Scientist: The target is the TIR-like domain of ThsB, a protein of the bacterial Thoeris antiphage system.

Target sequence: METKHVFISHHSADEENIQKMKDLLLSKGYQIKNSSIDSSKPNDAMEENYIKSLLRPRIEWASTMVVLIGPDTHTRDWVNWEIEYANSLSKRIIGVYINGAGDSDVPDSFNDCGDALVGWTGDRIIGAIEGEIDNIDNNWQKPDGTPRPTISLGGSEC

Starting minibinder, 89 residues: QNLTKDEKMELMEEIEKLFHKLYEVAKENKNEEAFKEVLEALDFFVDKVGKKKVTKKEIFDIAKEALSIVKNPDLAETKKEMLEILAEV

Modelled complex:
């Protein structure tokens, strides 16, 4: 069984969802290994640069970035840098809604740089990671599973 | 002799723990110049290891090279300890 290397971009409160995703995908015969770490909000620019230096090799190691999308302010601020960095490395970038997410919780950089956006089902997450279905109605969704129009705010270079 | 992708990541994580000790000492001393040296050294290490296929010796040699950036006296004892650990290869 080939293990897929992922970086799961998440808020510290979402650590439980990482294990749930691993368990869900394994139940479908799909094994992932995650390199992400719990990153505290930095107090100053030097602490921010230190955390980025820890994150860069972890994002580089992964083939795919998985962005957990929830109602969290931290996810919006920090995740944009992670997405932009992953995009600069030509990584596949997918988004997965978690419980409580609204359409407005999707980070600006994900709207610009994301490759697929799906709800929390094993088959859709696997399809998003593998790029097996690239029909936007199937792989670019709102939280309720209906198709989501593409949105570009023009803030990110993708 | 080259590390697998997973072995490389595991070694990078161990070396990051050593740099974290330097980071903590610089923070305890409230020494901004020492902080800047640790950041520069870690960034050099990450950049130089990069996407390369490397052996364990090569990654340790790069870590030693990165440590040469750290010159602040407040970090000297911790740097010496790290160099001793890295010399075991």

Where is the site?

Colleague: Two binder helices lie against the target's helical stretch from M46 to W61, and the first also reaches its strand residues H5 and K33. All structures and binding effects here are computed, not measured.

Scientist: Would E16Y be preferred over the starting design?

Colleague: No, its predicted binding is far worse. E16, in helix 1, rests against target L54 and forms a salt bridge with target R58. Tyrosine removes the charge and adds bulk, and no reliable pose emerges.

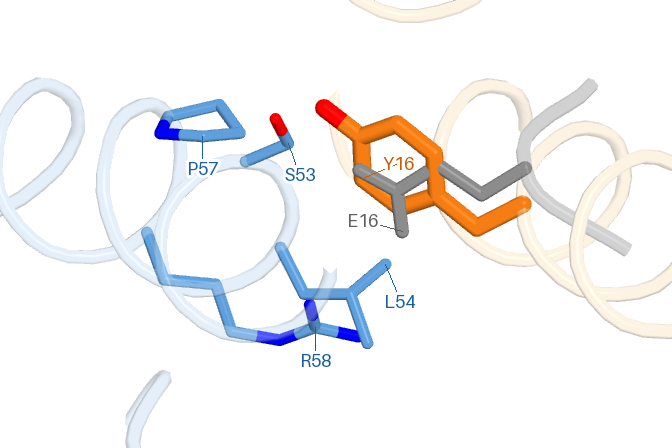
E16Y beside target L54 and R58, with the old side chain gray, the new one orange and target residues blue. Each close-up shows one of several predicted models, with close polar atoms joined by dashes; the text counts only contacts that most of the models share.

Scientist: Does E13P undermine the interface?

Colleague: Yes, severely, in the prediction, leaving no dependable pose. E13 also pairs with target R58. Proline forfeits that salt bridge and probably disrupts helix 1.

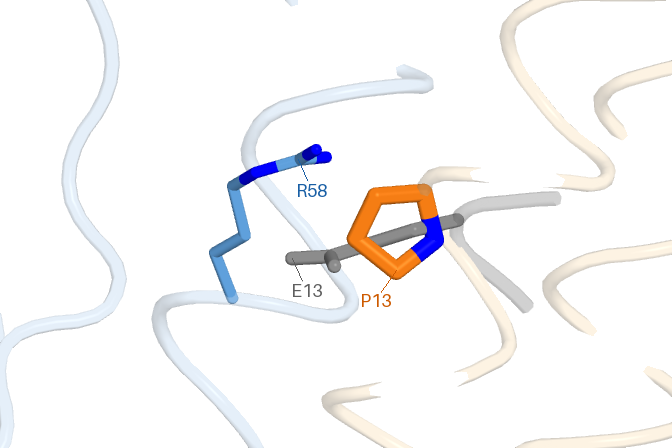
E13P beside target R58.

Scientist: Assess whether K5E+M9F+M12F+E32K damages binding.

Colleague: It doesn't; predicted binding is stable. F9 gains target S35 and loses P57, which F12 still covers. E5 leaves target H5, K32 only grazes target M46, and E10 replaces D6 as partner to target K33. Gains and losses may cancel, so the starting design stays.

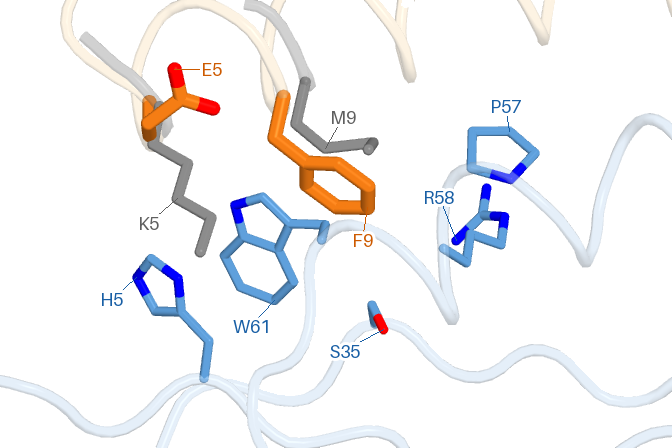
M9F and K5E near target H5, S35, R58 and W61.

Scientist: Would L42W be preferred?

Colleague: Yes, it is predicted to bind better and becomes the parent sequence. In helix 2, leucine lies against target Y50 and S53. Tryptophan keeps S53 and hydrogen-bonds to its backbone, which leucine's side chain cannot do. That plausibly outweighs the contacts binder M9 and M12 lose with target P57.

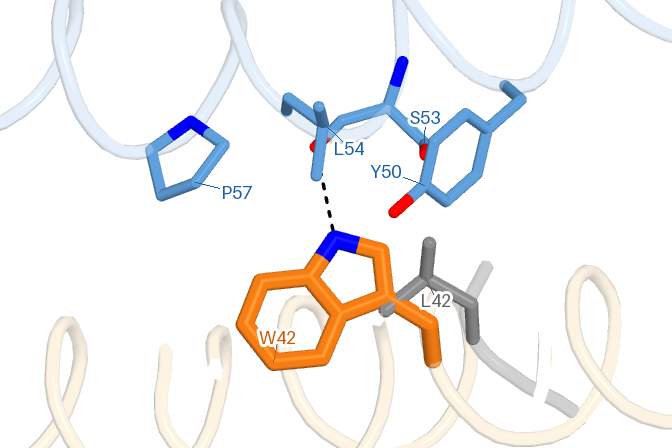
L42W among target Y50, S53, L54 and P57.

Scientist: Does L39R undermine the new parent sequence?

Colleague: No, it keeps pace in the prediction and isn't retained. Arginine meets target N49 just as leucine does, without finding a salt bridge.

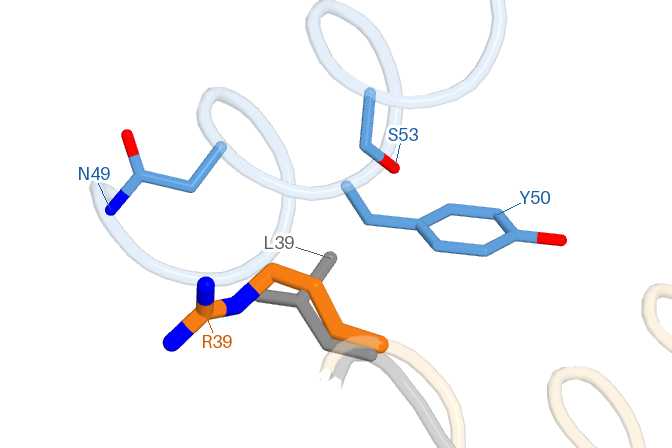
L39R near target N49, Y50 and S53.

Scientist: Does K36A damage binding?

Colleague: It does; predicted binding suffers. The lysine, in helix 2, leans on target M46, presumably through its hydrocarbon stem. Alanine loses that contact, but the pose also changes, so the cause may be broader.

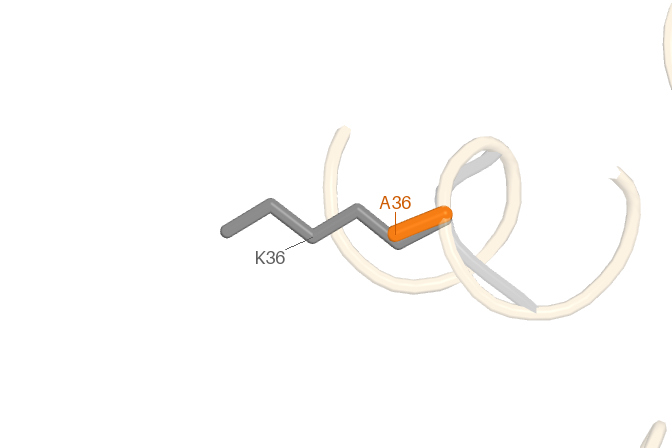
K36A, with the old binder overlaid on the new pose and no target residue close enough to draw.

Scientist: Would K51D be preferred?

Colleague: No, the parent sequence is predicted to bind far better. K51 sits in a loop against target E60. Aspartate loses the contact, perhaps through charge repulsion, and binder E10 also loses its salt bridge to target K33.

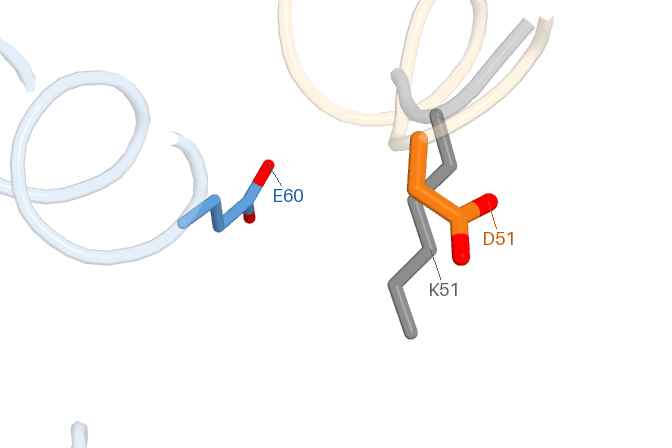
K51D near target E60.

Scientist: Does M9N+E32V undermine the parent sequence?

Colleague: Yes, predicted binding falls sharply, with no trustworthy pose. M9 rests on target W61, whereas E32 only brushes target M46. A small polar asparagine may suit that aromatic neighbor poorly, but this variant cannot separate the two substitutions.

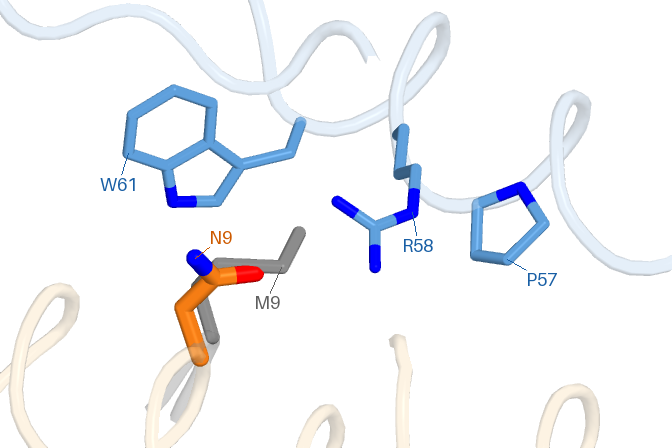
M9N near target P57, R58 and W61.

Scientist: Assess whether M9F alone damages binding.

Colleague: It doesn't; predicted binding improves, and F9 is carried forward. Methionine reaches only target W61 here, while the ring spans S35, R58 and W61. The broader packing apparently outweighs losing hydrogen bonds from binder K5 to target W61 and binder Y23 to target E47.

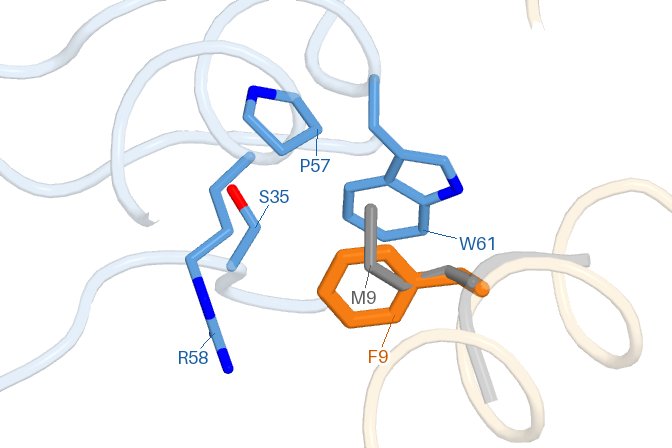
M9F among target S35, P57, R58 and W61.

Scientist: Would F35Y+D43E+D47E+K56N be preferred?

Colleague: Yes, it is expected to bind better, so all four join the parent sequence. The contacts don't explain why. Y35 keeps target M46 but loses Y50, E43 merely skims target S53 and R56, and binder positions 47 and 56 have no lasting contact before or after.

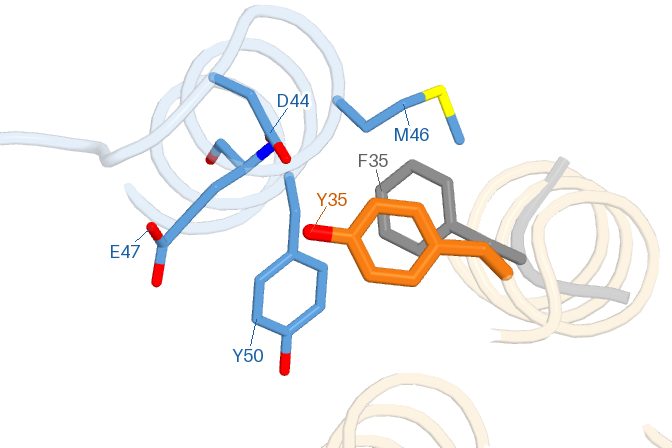
F35Y near target M46, E47 and Y50.

Scientist: Does E10D+E32V undermine that?

Colleague: No, it builds on it in the prediction, and both are kept. D10 preserves the salt bridge to target K33, while V32 settles against target M46, where glutamate has no stable contact. That hydrophobic pairing may help, though neither substitution is isolated. It also makes M9N the likelier culprit in M9N+E32V.

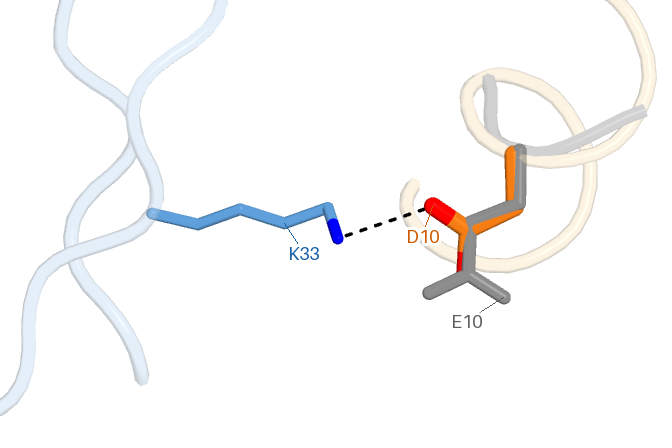
E10D beside target K33.

Scientist: Does K5Y+L39I damage binding?

Colleague: It doesn't; computed binding holds steady, and the parent sequence stays. Like lysine, Y5 contacts target H5 and W61 and hydrogen-bonds to W61's backbone, though its own backbone bond goes. I39 sits more firmly on target Y50, without net benefit.

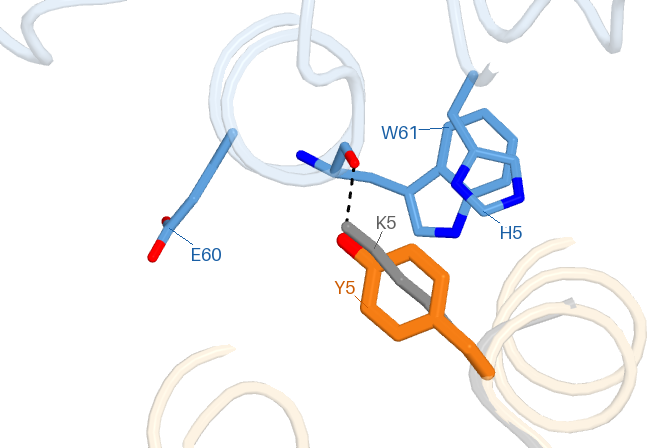
K5Y near target H5, E60 and W61.

Scientist: Would E16D+F19Y+K27R+K36S be preferred?

Colleague: No, the parent sequence is predicted to bind far better. The shorter D16 keeps its salt bridge to target R58 but loses L54. R27 gives up the salt bridge to target E47, and binder F9 slips off R58. Y19 loses a faint touch on target Y50, and position 36 has no steady partner either way. The blame cannot be assigned to one substitution.

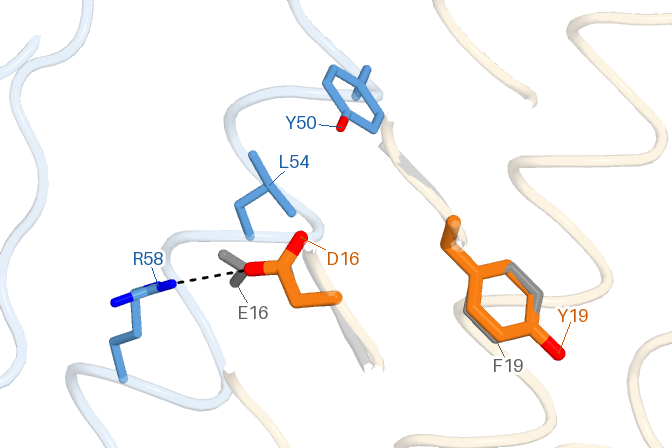
E16D and F19Y near target Y50, L54 and R58.

Scientist: Does D6A undermine the parent sequence?

Colleague: No, it keeps pace in the prediction, without being adopted. Alanine trades a hydrogen bond to target H5 for glancing contacts with H5, K33 and W61, so that bond seems dispensable.

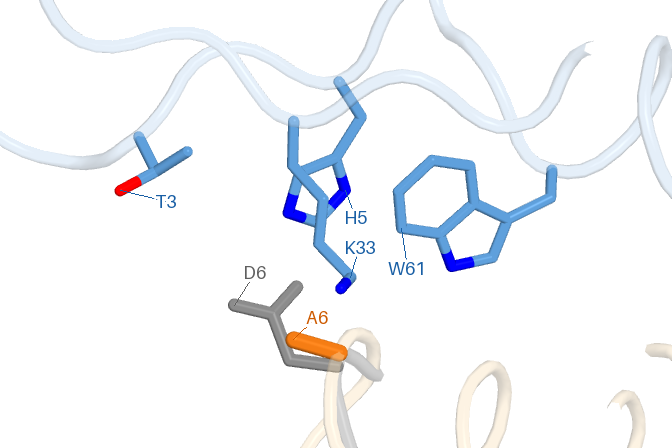
D6A near target H5, K33 and W61.

Scientist: Assess whether K5S+H20S damages binding.

Colleague: It doesn't; predicted binding is stable, and the parent sequence stands. Both serines give up packing, but S5 still hydrogen-bonds to target W61 and S20 to target Y50. Bulk appears optional at these helix 1 positions.

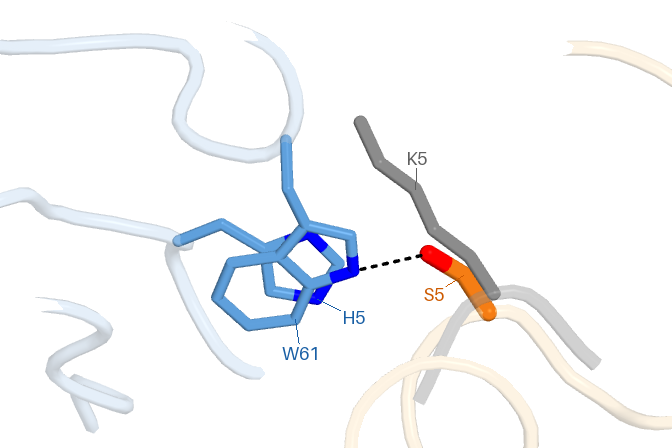
K5S near target H5 and W61.

Scientist: Would the reversion W42L be preferred?

Colleague: No, tryptophan is predicted to bind far better. Leucine returns to target Y50, giving up the hydrogen bond to S53's backbone and packing against S53 and L54. This agrees with the earlier gain from L42W.

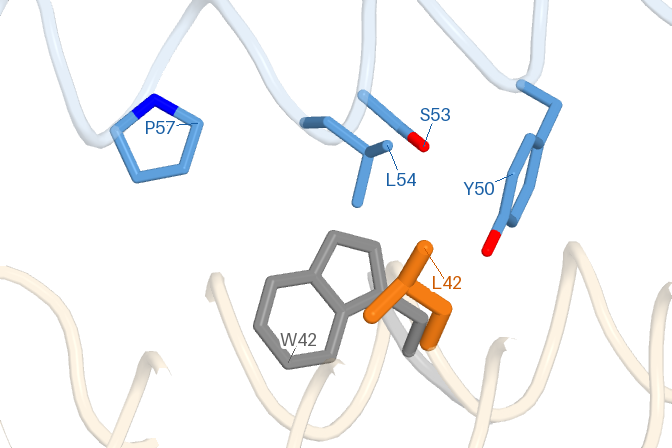
W42L among target Y50, S53, L54 and P57.

Scientist: Does H20N undermine the parent sequence?

Colleague: No, the two are predicted to bind about equally, so histidine stays. Asparagine loses the ring's packing on target Y50 but, like serine, still hydrogen-bonds to it, which may be enough.

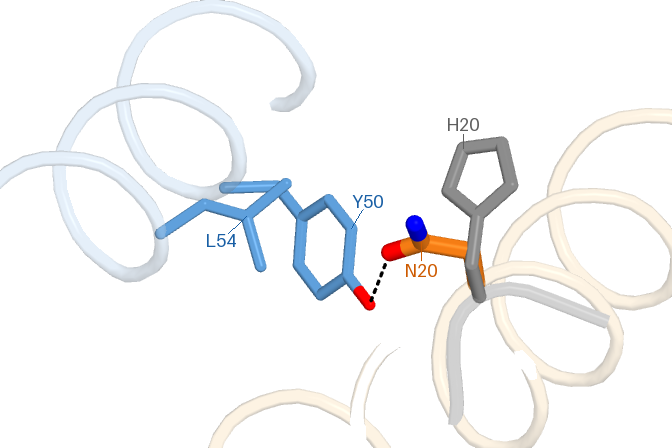
H20N near target Y50 and L54.

Scientist: Does V46E damage binding?

Colleague: It does; predicted binding suffers. Binder V46, in helix 2, sits on target P57. Glutamate keeps that contact but brings its negative charge close to target E60, a likely repulsion. Binder W42 also loses target L54.

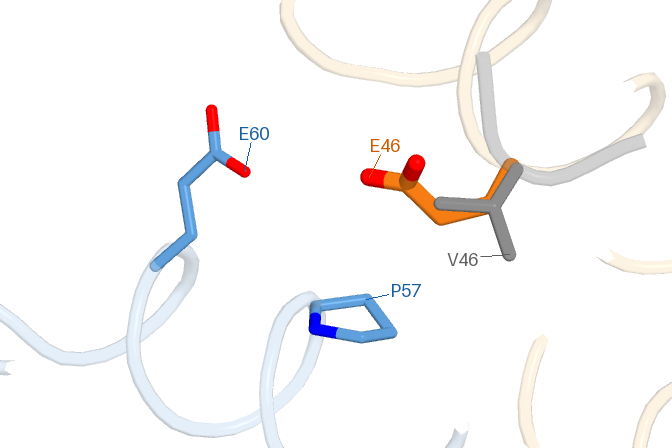
V46E near target P57 and E60.

Scientist: Which design comes out best?

Colleague: The one carrying M9F+E10D+E32V+F35Y+L42W+D43E+D47E+K56N. It is predicted to bind far better than the start, with a confidently modelled interface.

Final sequence: QNLTKDEKFDLMEEIEKLFHKLYEVAKENKNVEAYKEVLEAWEFFVEKVGKKKVTNKEIFDIAKEALSIVKNPDLAETKKEMLEILAEV

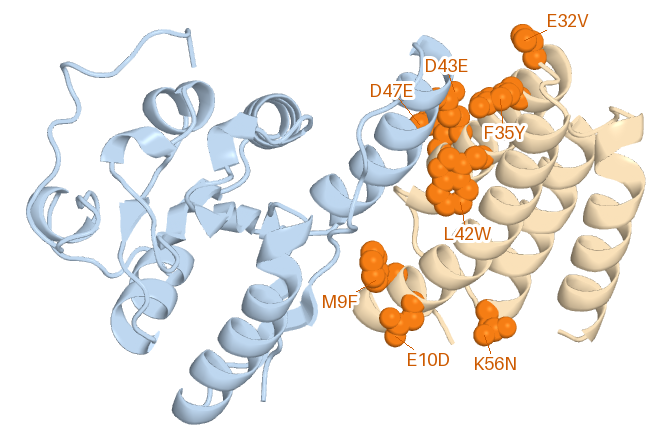
The whole final complex, with the target pale blue, the binder pale orange and side chains that differ from the start as orange spheres.

Scientist: What does this target want from a binder?

Colleague: The predictions most clearly favor two aromatics: tryptophan at binder position 42, packing on target S53 and L54 and hydrogen-bonding to S53's backbone, and phenylalanine at 9, against target S35, R58 and W61. They also favor glutamates at 13 and 16 facing target R58, and valine at 46 on target P57.

With less direct support, they favor an acid at 10 for target K33, lysine at 27 for target E47, and V32 and Y35 over target M46. Binder positions 5, 6, 20 and 39 look tolerant, although every residue tried at 20 hydrogen-bonds to target Y50.

They disfavor acids at 46 or 51 near target E60, proline at 13, tyrosine at 16, alanine at 36 and probably asparagine at 9.